Tuning a nanobody against a phosphotransferase system protein

The target is a phosphotransferase system protein from Eubacteriales, or possibly one domain of it. The site is a short helix rich in methionine, with a neighbouring strand and loops.

Target sequence: MKKEIIKVELKNGLEATPAAMLVQVASTYDSKIYLQSEDGTVKVNAKSIMGMMSMGLLAGENVVVTAEGNDENAAVEGIAQYLSGKDPVK

Starting nanobody: QVQLVESGGGLVQAGGSLRLACIASGRTFSIRAMAWFRQAPGKEREFVAAIIASNGRIYYGESVKGRFTISRDNAKNTVYLQMNRLKPEDTAVYFCAALVLIPLSSGGYEGEDFWGQGTQVTVSS

Predicted complex (target, then binder):
Amino acid sequence: MKKEIIKVELKNGLEATPAAMLVQVASTYDSKIYLQSEDGTVKVNAKSIMGMMSMGLLAGENVVVTAEGNDENAAVEGIAQYLSGKDPVK
Amino acid sequence: QVQLVESGGGLVQAGGSLRLACIASGRTFSIRAMAWFRQAPGKEREFVAAIIASNGRIYYGESVKGRFTISRDNAKNTVYLQMNRLKPEDTAVYFCAALVLIPLSSGGYEGEDFWGQGTQVTVSS
Repeated sequence: MKKEIIKVELKNGLEATPAAMLVQVASTYDSKIYLQSEDGTVKVNAKSIMGMMSMGLLAGENVVVTAEGNDENAAVEGIAQYLSGKDPVK
Repeated sequence: QVQLVESGGGLVQAGGSLRLACIASGRTFSIRAMAWFRQAPGKEREFVAAIIASNGRIYYGESVKGRFTISRDNAKNTVYLQMNRLKPEDTAVYFCAALVLIPLSSGGYEGEDFWGQGTQVTVSS
């Protein structure tokens, strides 16, 4: 299992379009990927657009990303790159 | 456990309107969000609209913004999708979905997606 705390650097946070793109990024990996609020109260599947939008993540907020599977390291890195405002597709 | 049943699909001419309904049953008090998705043959499933139960926030996909409206009924067990100024490219199977919070033994909640069977919408030119 790979776990990292990632700061959201998307200017408008995780609104509908960025949330959909994040789900697309997450869906390219085989690992189980979860995002969890920093206070630990809600954990949602990164491949669920409803989950991503429902977290209400804003720019500057931290989120806990976990991945478990064959590509767990690549998965966390891909999610972190997207949340840092990088291109969601190479 | 949550079950979702869609209704209101059908055949309509371009420029027309349809109203889809999704009735949730079961553990509906655990629903965090409800949404509509659609999938045309040979294409990937596309996000259409969502409403977040806790704060009433509403989100739309770019292709439907301004034409479609998602709403909830007062009982909060039913969501609607009002589809106006329909175009042939809106033809798809429309799916209702819900994000349900499942309590964890360690405390807190995990969100889980539930899906309806879909309802066909066909827009003829």

All structures and outcomes here are computed, and no measured affinity supports them. Numbering runs sequentially along each chain, without an antibody scheme. Each round alters the binder's best design so far, and its swaps are carried forward only if they improve on it.

Round 1. In CDR2, Ile52 rests on target Ser54, and Tyr59 lies against target Glu15, Ala16 and Met53. What follows from Ile52 to Asn with Tyr59 to Ser?

Prediction: Computed binding goes down. Asn52 hydrogen-bonds to the backbone of target Ser54, but Ser59 only grazes Ala16, and framework Phe47 trades target Ile49 for Ala16. The small polar side chains probably cover this surface less well.

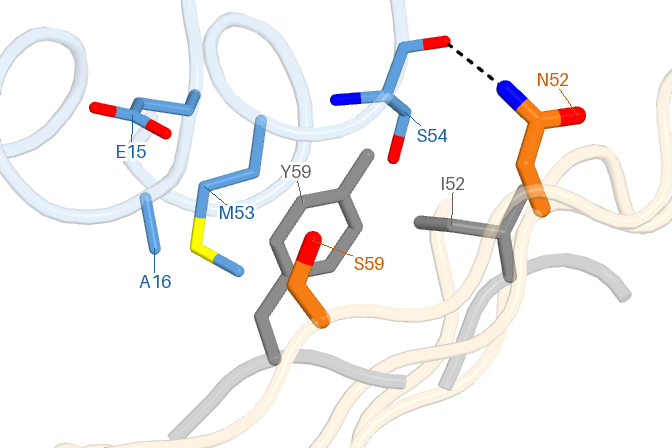
Tyr59 to Ser and Ile52 to Asn near target Glu15, Ala16, Met53 and Ser54, with old side chains gray, new ones orange and target residues blue. Here and below, any dashes link polar atoms that lie close in one sampled model; the discussion ignores those that don't recur across predictions.

Round 2. In CDR3, Tyr109 pairs its backbone with target Thr41 and Lys43, Glu112 has no lasting contact, and Asp113 hydrogen-bonds to target Ser48 and touches Met50. What do Tyr109 to Leu, Glu112 to Lys and Asp113 to Glu do?

Prediction: The swaps are predicted to be tolerated. Leu109 keeps the pairing, which uses no side-chain atoms. Lys112 stays clear of the target, and Glu113 holds Ser48 but leaves Met50.

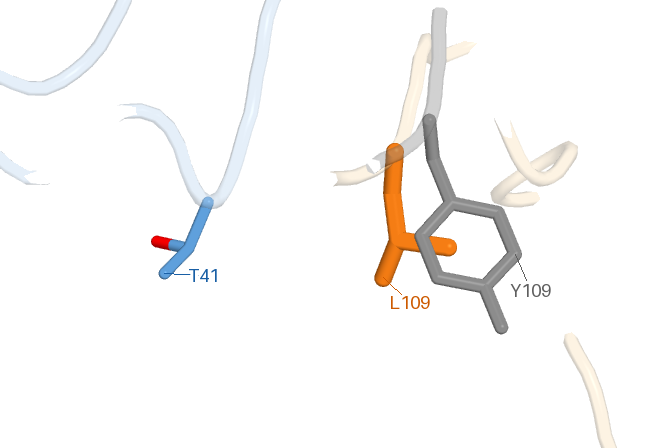
Tyr109 to Leu beside target Thr41.

Round 3. Tyr59 covers target Glu15, Ala16 and Met53. In CDR3, Glu110 brushes target Tyr34 and Lys43, and Gly111 bonds backbone to backbone with Lys43. How do Tyr59 to Phe, Glu110 to Ala and Gly111 to Asn fare?

Prediction: The nanobody is far less likely to bind, by the model, and has no reliable placement. A side chain at 111 may disturb the backbone pairing, though the other swaps could contribute.

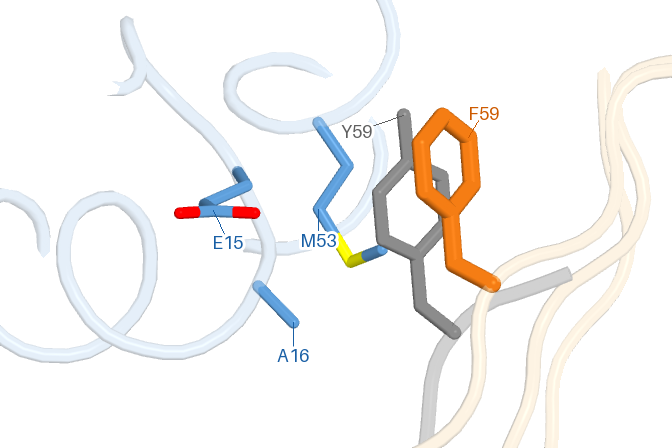
Tyr59 to Phe near target Glu15, Ala16 and Met53.

Round 4. Within CDR3, Ala98 grazes target Met50, Leu99 sits against Met50 and Gly51, and Tyr109 pairs with Thr41 and Lys43. What about Ala98 to Val, Leu99 to Lys and Tyr109 to Arg?

Prediction: Predicted binding is greatly reduced, and the complex is uncertain. One plausible cause is the charge of Lys99 against a nonpolar patch.

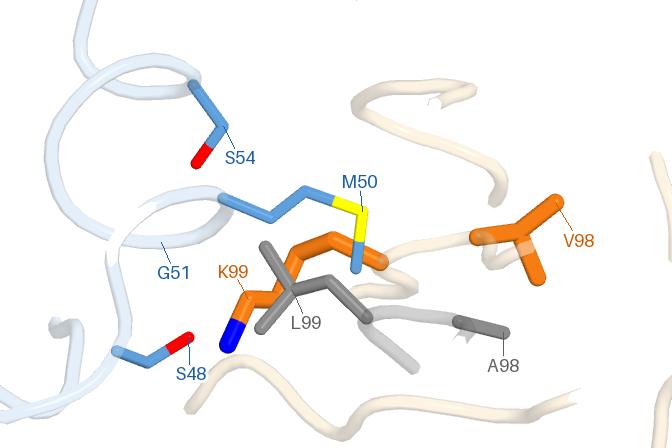
Leu99 to Lys and Ala98 to Val near target Ser48, Met50, Gly51 and Ser54.

Round 5. Leu101 in CDR3 lightly touches target Val42, while Gly111 bonds to the Lys43 backbone. What is the effect of Leu101 to Phe and Gly111 to Ala?

Prediction: The pair is predicted to be very damaging, leaving no dependable binding geometry. Even a methyl group at 111 may crowd the target's strand, although the bulkier Phe101 is also a suspect.

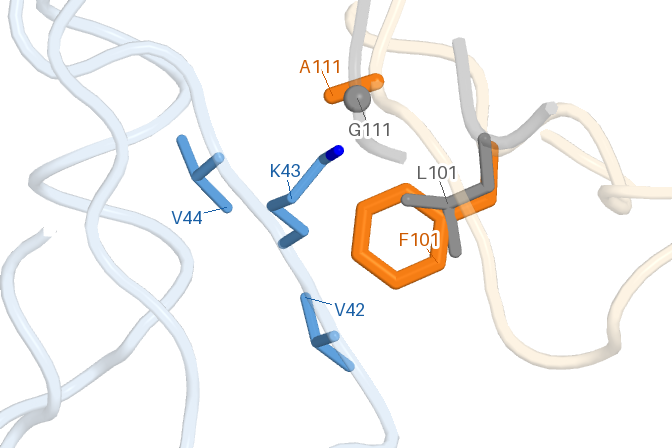
Gly111 to Ala and Leu101 to Phe by target Val42, Lys43 and Val44.

Round 6. Arg32 in CDR1 hydrogen-bonds to the backbone of target Ser54, Ala98 skims Met50, and Tyr109 pairs with Thr41 and Lys43. Where do Arg32 to Tyr, Ala98 to Leu and Tyr109 to Thr lead?

Prediction: Computed binding goes down sharply, without a trustworthy pose. As in round 4, position 98 has grown, which may distort the base of CDR3, but neither round isolates it.

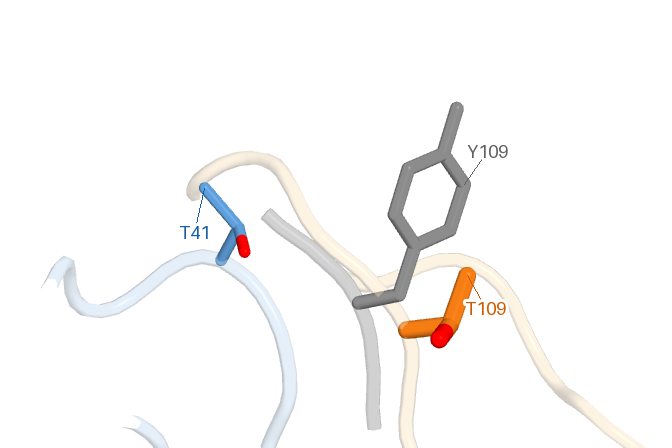
Tyr109 to Thr beside target Thr41.

Round 7. Tyr59 contacts target Glu15, Ala16 and Met53, and Leu101 just reaches Val42. How does the design respond to Tyr59 to Thr and Leu101 to Gly?

Prediction: It is predicted to bind more weakly, and its position is unresolved. Both swaps remove nonpolar surface, and glycine may also loosen CDR3.

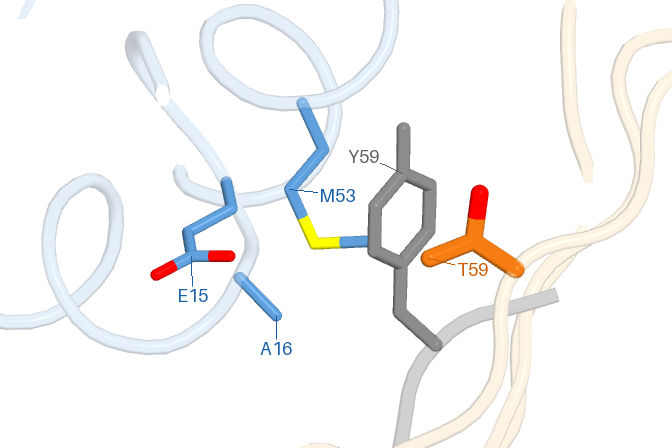
Tyr59 to Thr near target Glu15, Ala16 and Met53.

Round 8. Tyr59 lies over target Glu15, Ala16 and Met53, and Tyr109 bonds to the backbone of Thr41 and Lys43. What comes of Tyr59 to Trp with Tyr109 to Lys?

Prediction: Predicted binding is reduced. Trp59 only skims Glu15 and Met53, Lys109 keeps Lys43 but loses Thr41, and binder Phe47 leaves Ile49. The larger ring may fit poorly and shift the nanobody.

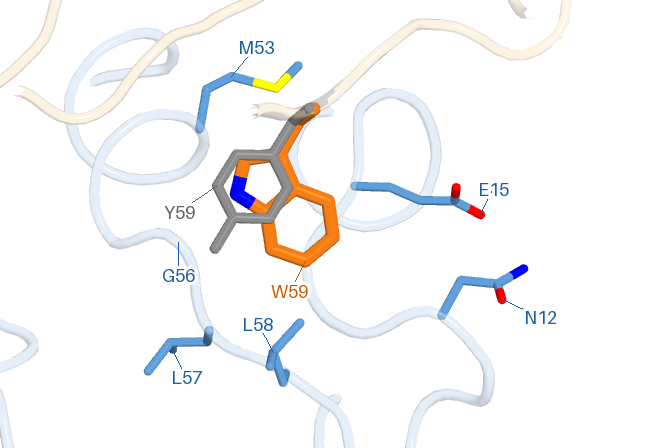
Tyr59 to Trp near target Glu15, Met53 and Leu58, with the old binder laid onto the new pose.

Round 9. Ile52 touches target Ser54, and Asp113 bonds to Ser48 beside Met50. What happens with Ile52 to Arg and Asp113 to Tyr?

Prediction: Computed binding goes down steeply, and no convincing complex emerges. Tyrosine removes a negative charge that probably suits the start of the target's helix, and either larger residue could cause crowding.

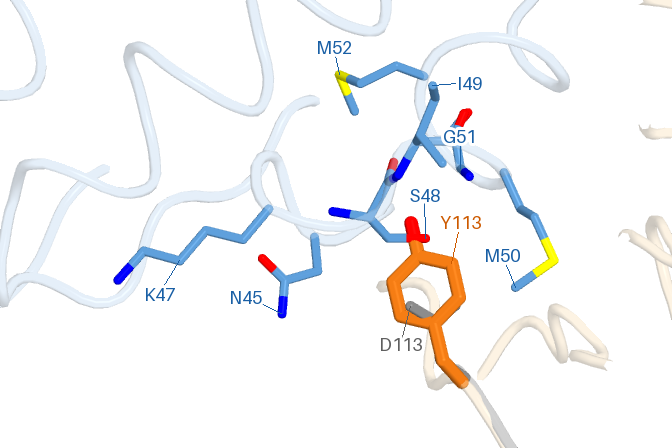
Asp113 to Tyr near target Ser48, Ile49 and Met50, with the variant laid onto the earlier design's pose.

Round 10. In CDR3, Ala97 lies against target Met50, and Gly108 brushes Thr41. What do Ala97 to Phe and Gly108 to His bring?

Prediction: This variant is much less likely to bind, by the model, and cannot be placed reliably. A ring at 97 may fill space that Met50 needs, or the loop may depend on the flexibility of Gly108.

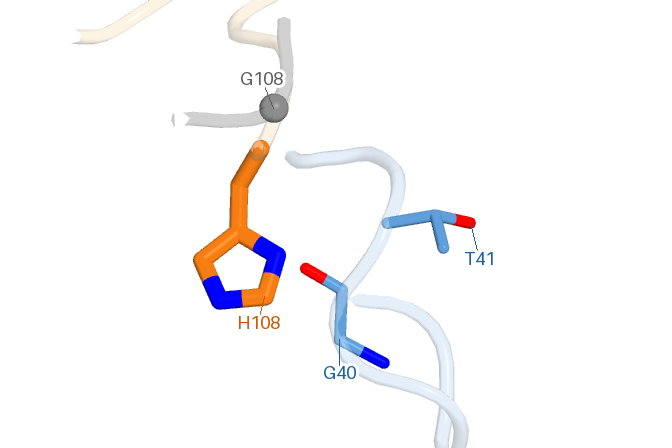
Gly108 to His beside target Gly40 and Thr41.

Round 11. In CDR1, Arg32 bonds to the backbone of target Ser54 and Ala35 touches Met50, while Tyr109 pairs with Thr41 and Lys43. How do Arg32 to Asn, Ala35 to Tyr and Tyr109 to Leu compare?

Prediction: Predicted binding is essentially unchanged. Asn32 hardly reaches Ser54, but Tyr35 bonds to the Met50 backbone and presses on Met50 and Met53. Binder Trp115 also meets Met50, and Leu109 keeps the pairing. Gains and losses may cancel.

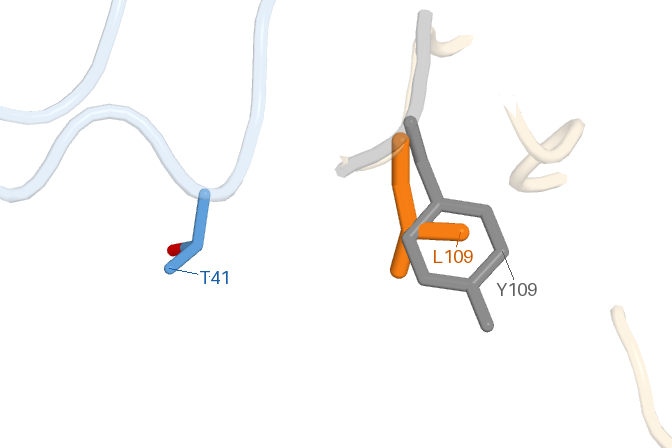
Tyr109 to Leu next to target Thr41.

Round 12. The binder's own Ser54 and Asn55, in CDR2, make no lasting target contact. What results from Ser54 to Arg and Asn55 to Lys?

Prediction: Computed binding goes up greatly, and this becomes the best design so far. Arg54 forms a salt bridge with target Glu61, hydrogen-bonds to the backbone of Met55 and Gly56, and lies along Gly56. Lys55 stays free, so the long, charged arginine probably explains the gain, though it is not tried alone.

Elsewhere, binder Ala33 gains target Ser54, Ala50 gains Met53, and Phe47 moves from Ile49 to Ala16. Binder Tyr59 releases Met53, and Asp113 releases Met50.

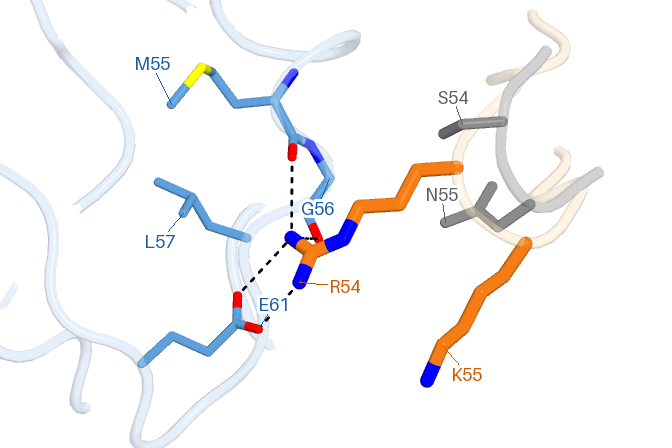
Ser54 to Arg and Asn55 to Lys near target Met55, Gly56, Leu57 and Glu61, with the old binder laid onto the new pose.

Round 13. With Arg54 and Lys55 carried forward, Tyr59 rests on target Glu15 and Ala16, and Leu101 on Val42. What follows from Tyr59 to Phe and Leu101 to Met?

Prediction: The swaps are predicted to be damaging. Phe59 adds Met53 and binder Asp113 regains Met50, but Met101 only grazes Val42. Binder Ala50 and Ile52 lose Met53, and Ala33 loses Ser54, suggesting a looser fit along the helix.

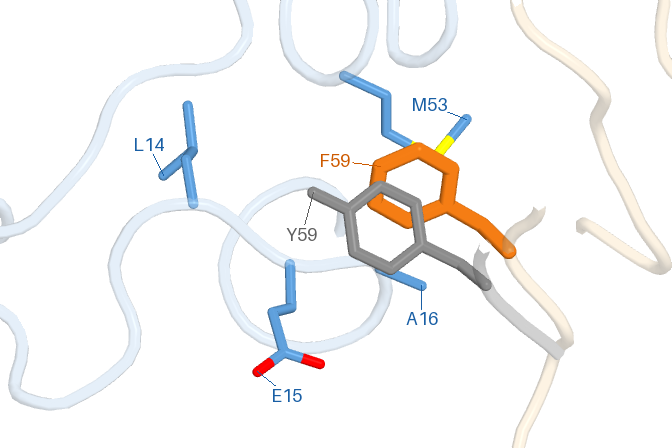
Tyr59 to Phe near target Leu14, Glu15, Ala16 and Met53.

Round 14. Ala33 in CDR1 touches target Ser54, Tyr109 pairs with Thr41 and Lys43, and Asp113 bonds to Ser48. What is the effect of Ala33 to Gly, Tyr109 to Lys and Asp113 to Glu?

Prediction: Computed binding stays about level. Gly33 only skims Met50 and Ser54, and Lys109 preserves the pairing. The longer Glu113 keeps Ser48, rests on Met50 and bonds to its backbone. Binder Arg54 loses its bond to Met55, perhaps offsetting that gain.

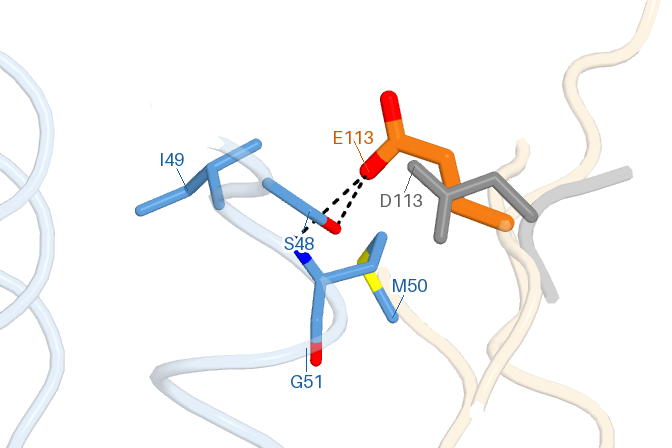
Asp113 to Glu beside target Ser48, Ile49, Met50 and Gly51.

Round 15. Arg32 now touches target Val42 and Ser54 and bonds to the backbone of Ser54 and Met55. Ala33 meets Ser54, and Tyr109 pairs with Thr41 and Lys43. How do Arg32 to Leu, Ala33 to Gly and Tyr109 to Lys fare?

Prediction: They are predicted to be tolerated. Leu32 retains only nonpolar contact with Ser54, Gly33 brushes Met50 and Ser54, and Lys109 keeps the pairing, while binder Glu110 leaves Lys43. The hydrogen bonds of Arg32 appear dispensable.

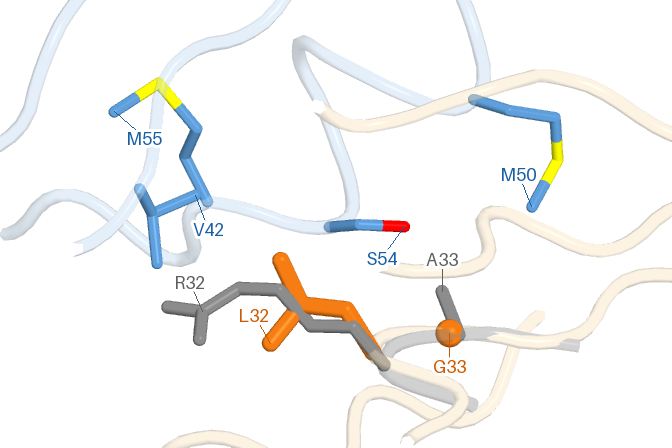
Arg32 to Leu and Ala33 to Gly near target Val42, Met50, Ser54 and Met55.

Round 16. Ala33 lies against target Ser54, and Asp113 bonds to Ser48. What do Ala33 to Gly and Asp113 to Glu do together?

Prediction: Predicted binding is about unchanged. Glu113 holds Ser48, rests on Met50 and bonds to the backbone of Ile49 and Met50, while framework Phe37 gains Met53. Gly33 grazes Met50 and Ser54. The added contacts do not explain the flat result.

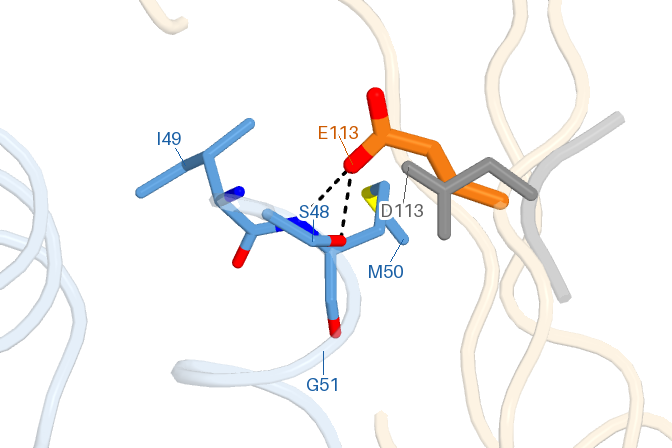
Asp113 to Glu near target Ser48, Ile49, Met50 and Gly51.

Round 17. Arg32 contacts target Val42, Ser54 and Met55, and Gly111 pairs with Lys43. What comes of Arg32 to Lys and Gly111 to Gln?

Prediction: The nanobody is predicted to bind far more weakly, with no settled pose. Position 32 has accepted less similar residues, whereas every variant lacking Gly111 has fared badly, so Gln111 is the likelier cause.

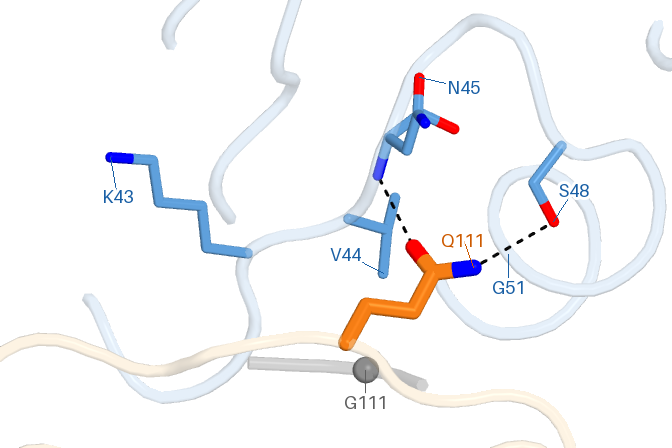
Gly111 to Gln near target Lys43, Val44, Asn45, Ser48 and Gly51.

Round 18. Arg32 contacts target Val42, Ser54 and Met55, Ala33 touches Ser54, and Asp113 bonds to Ser48. What happens with Arg32 to Leu, Ala33 to Gly and Asp113 to Glu?

Prediction: Predicted binding is improved, and the swaps are kept. Leu32 rests on Ser54, Gly33 skims Met50 and Ser54, and Glu113 repeats its round 16 contacts, although binder Arg54 loses its Met55 bond. Only Leu32 separates this design from round 16, yet it brings no gain in round 15, so the benefit seems to depend on the combination. The contacts do not show why.

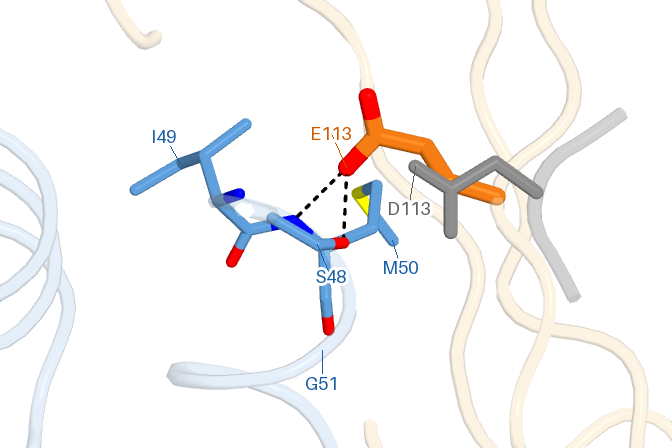
Asp113 to Glu alongside target Ser48, Ile49, Met50 and Gly51.

The round 18 design is the overall best, carrying Leu32, Gly33, Arg54, Lys55 and Glu113. It is predicted to bind far more tightly than the start, with a confidently modelled interface.

Final sequence: QVQLVESGGGLVQAGGSLRLACIASGRTFSILGMAWFRQAPGKEREFVAAIIARKGRIYYGESVKGRFTISRDNAKNTVYLQMNRLKPEDTAVYFCAALVLIPLSSGGYEGEEFWGQGTQVTVSS

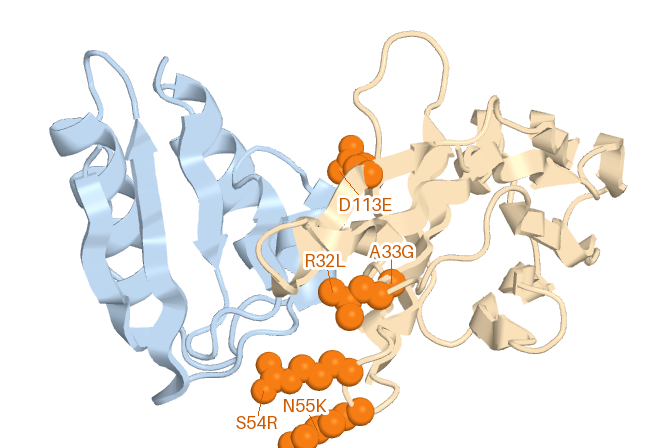
The whole final complex, with the target pale blue, the binder pale orange and side chains that differ from the start as orange spheres.

Against this target, the predictions favor a nonpolar cradle for its Met50 and Met53, built from binder Ala35, Phe37, Phe47, Ala50, Ile52, Ala97 and Leu99. Polar anchors flank it. Binder Arg54 reaches target Glu61 and, with Arg57, the Gly56 backbone, while an acidic side chain at 113 holds target Ser48. That residue is best as glutamate when accompanied by Leu32 and Gly33.

The predictions also favor backbone pairing with target Thr41 and Lys43, where binder position 109 can accept leucine or lysine but 111 appears to need glycine. Tyr59 near target Glu15 and Leu101 against Val42 are best retained. Extra bulk at 97 or 98, a charge at 99, arginine at 52, histidine at 108 and tyrosine at 113 look worth avoiding, though each is seen only alongside other swaps.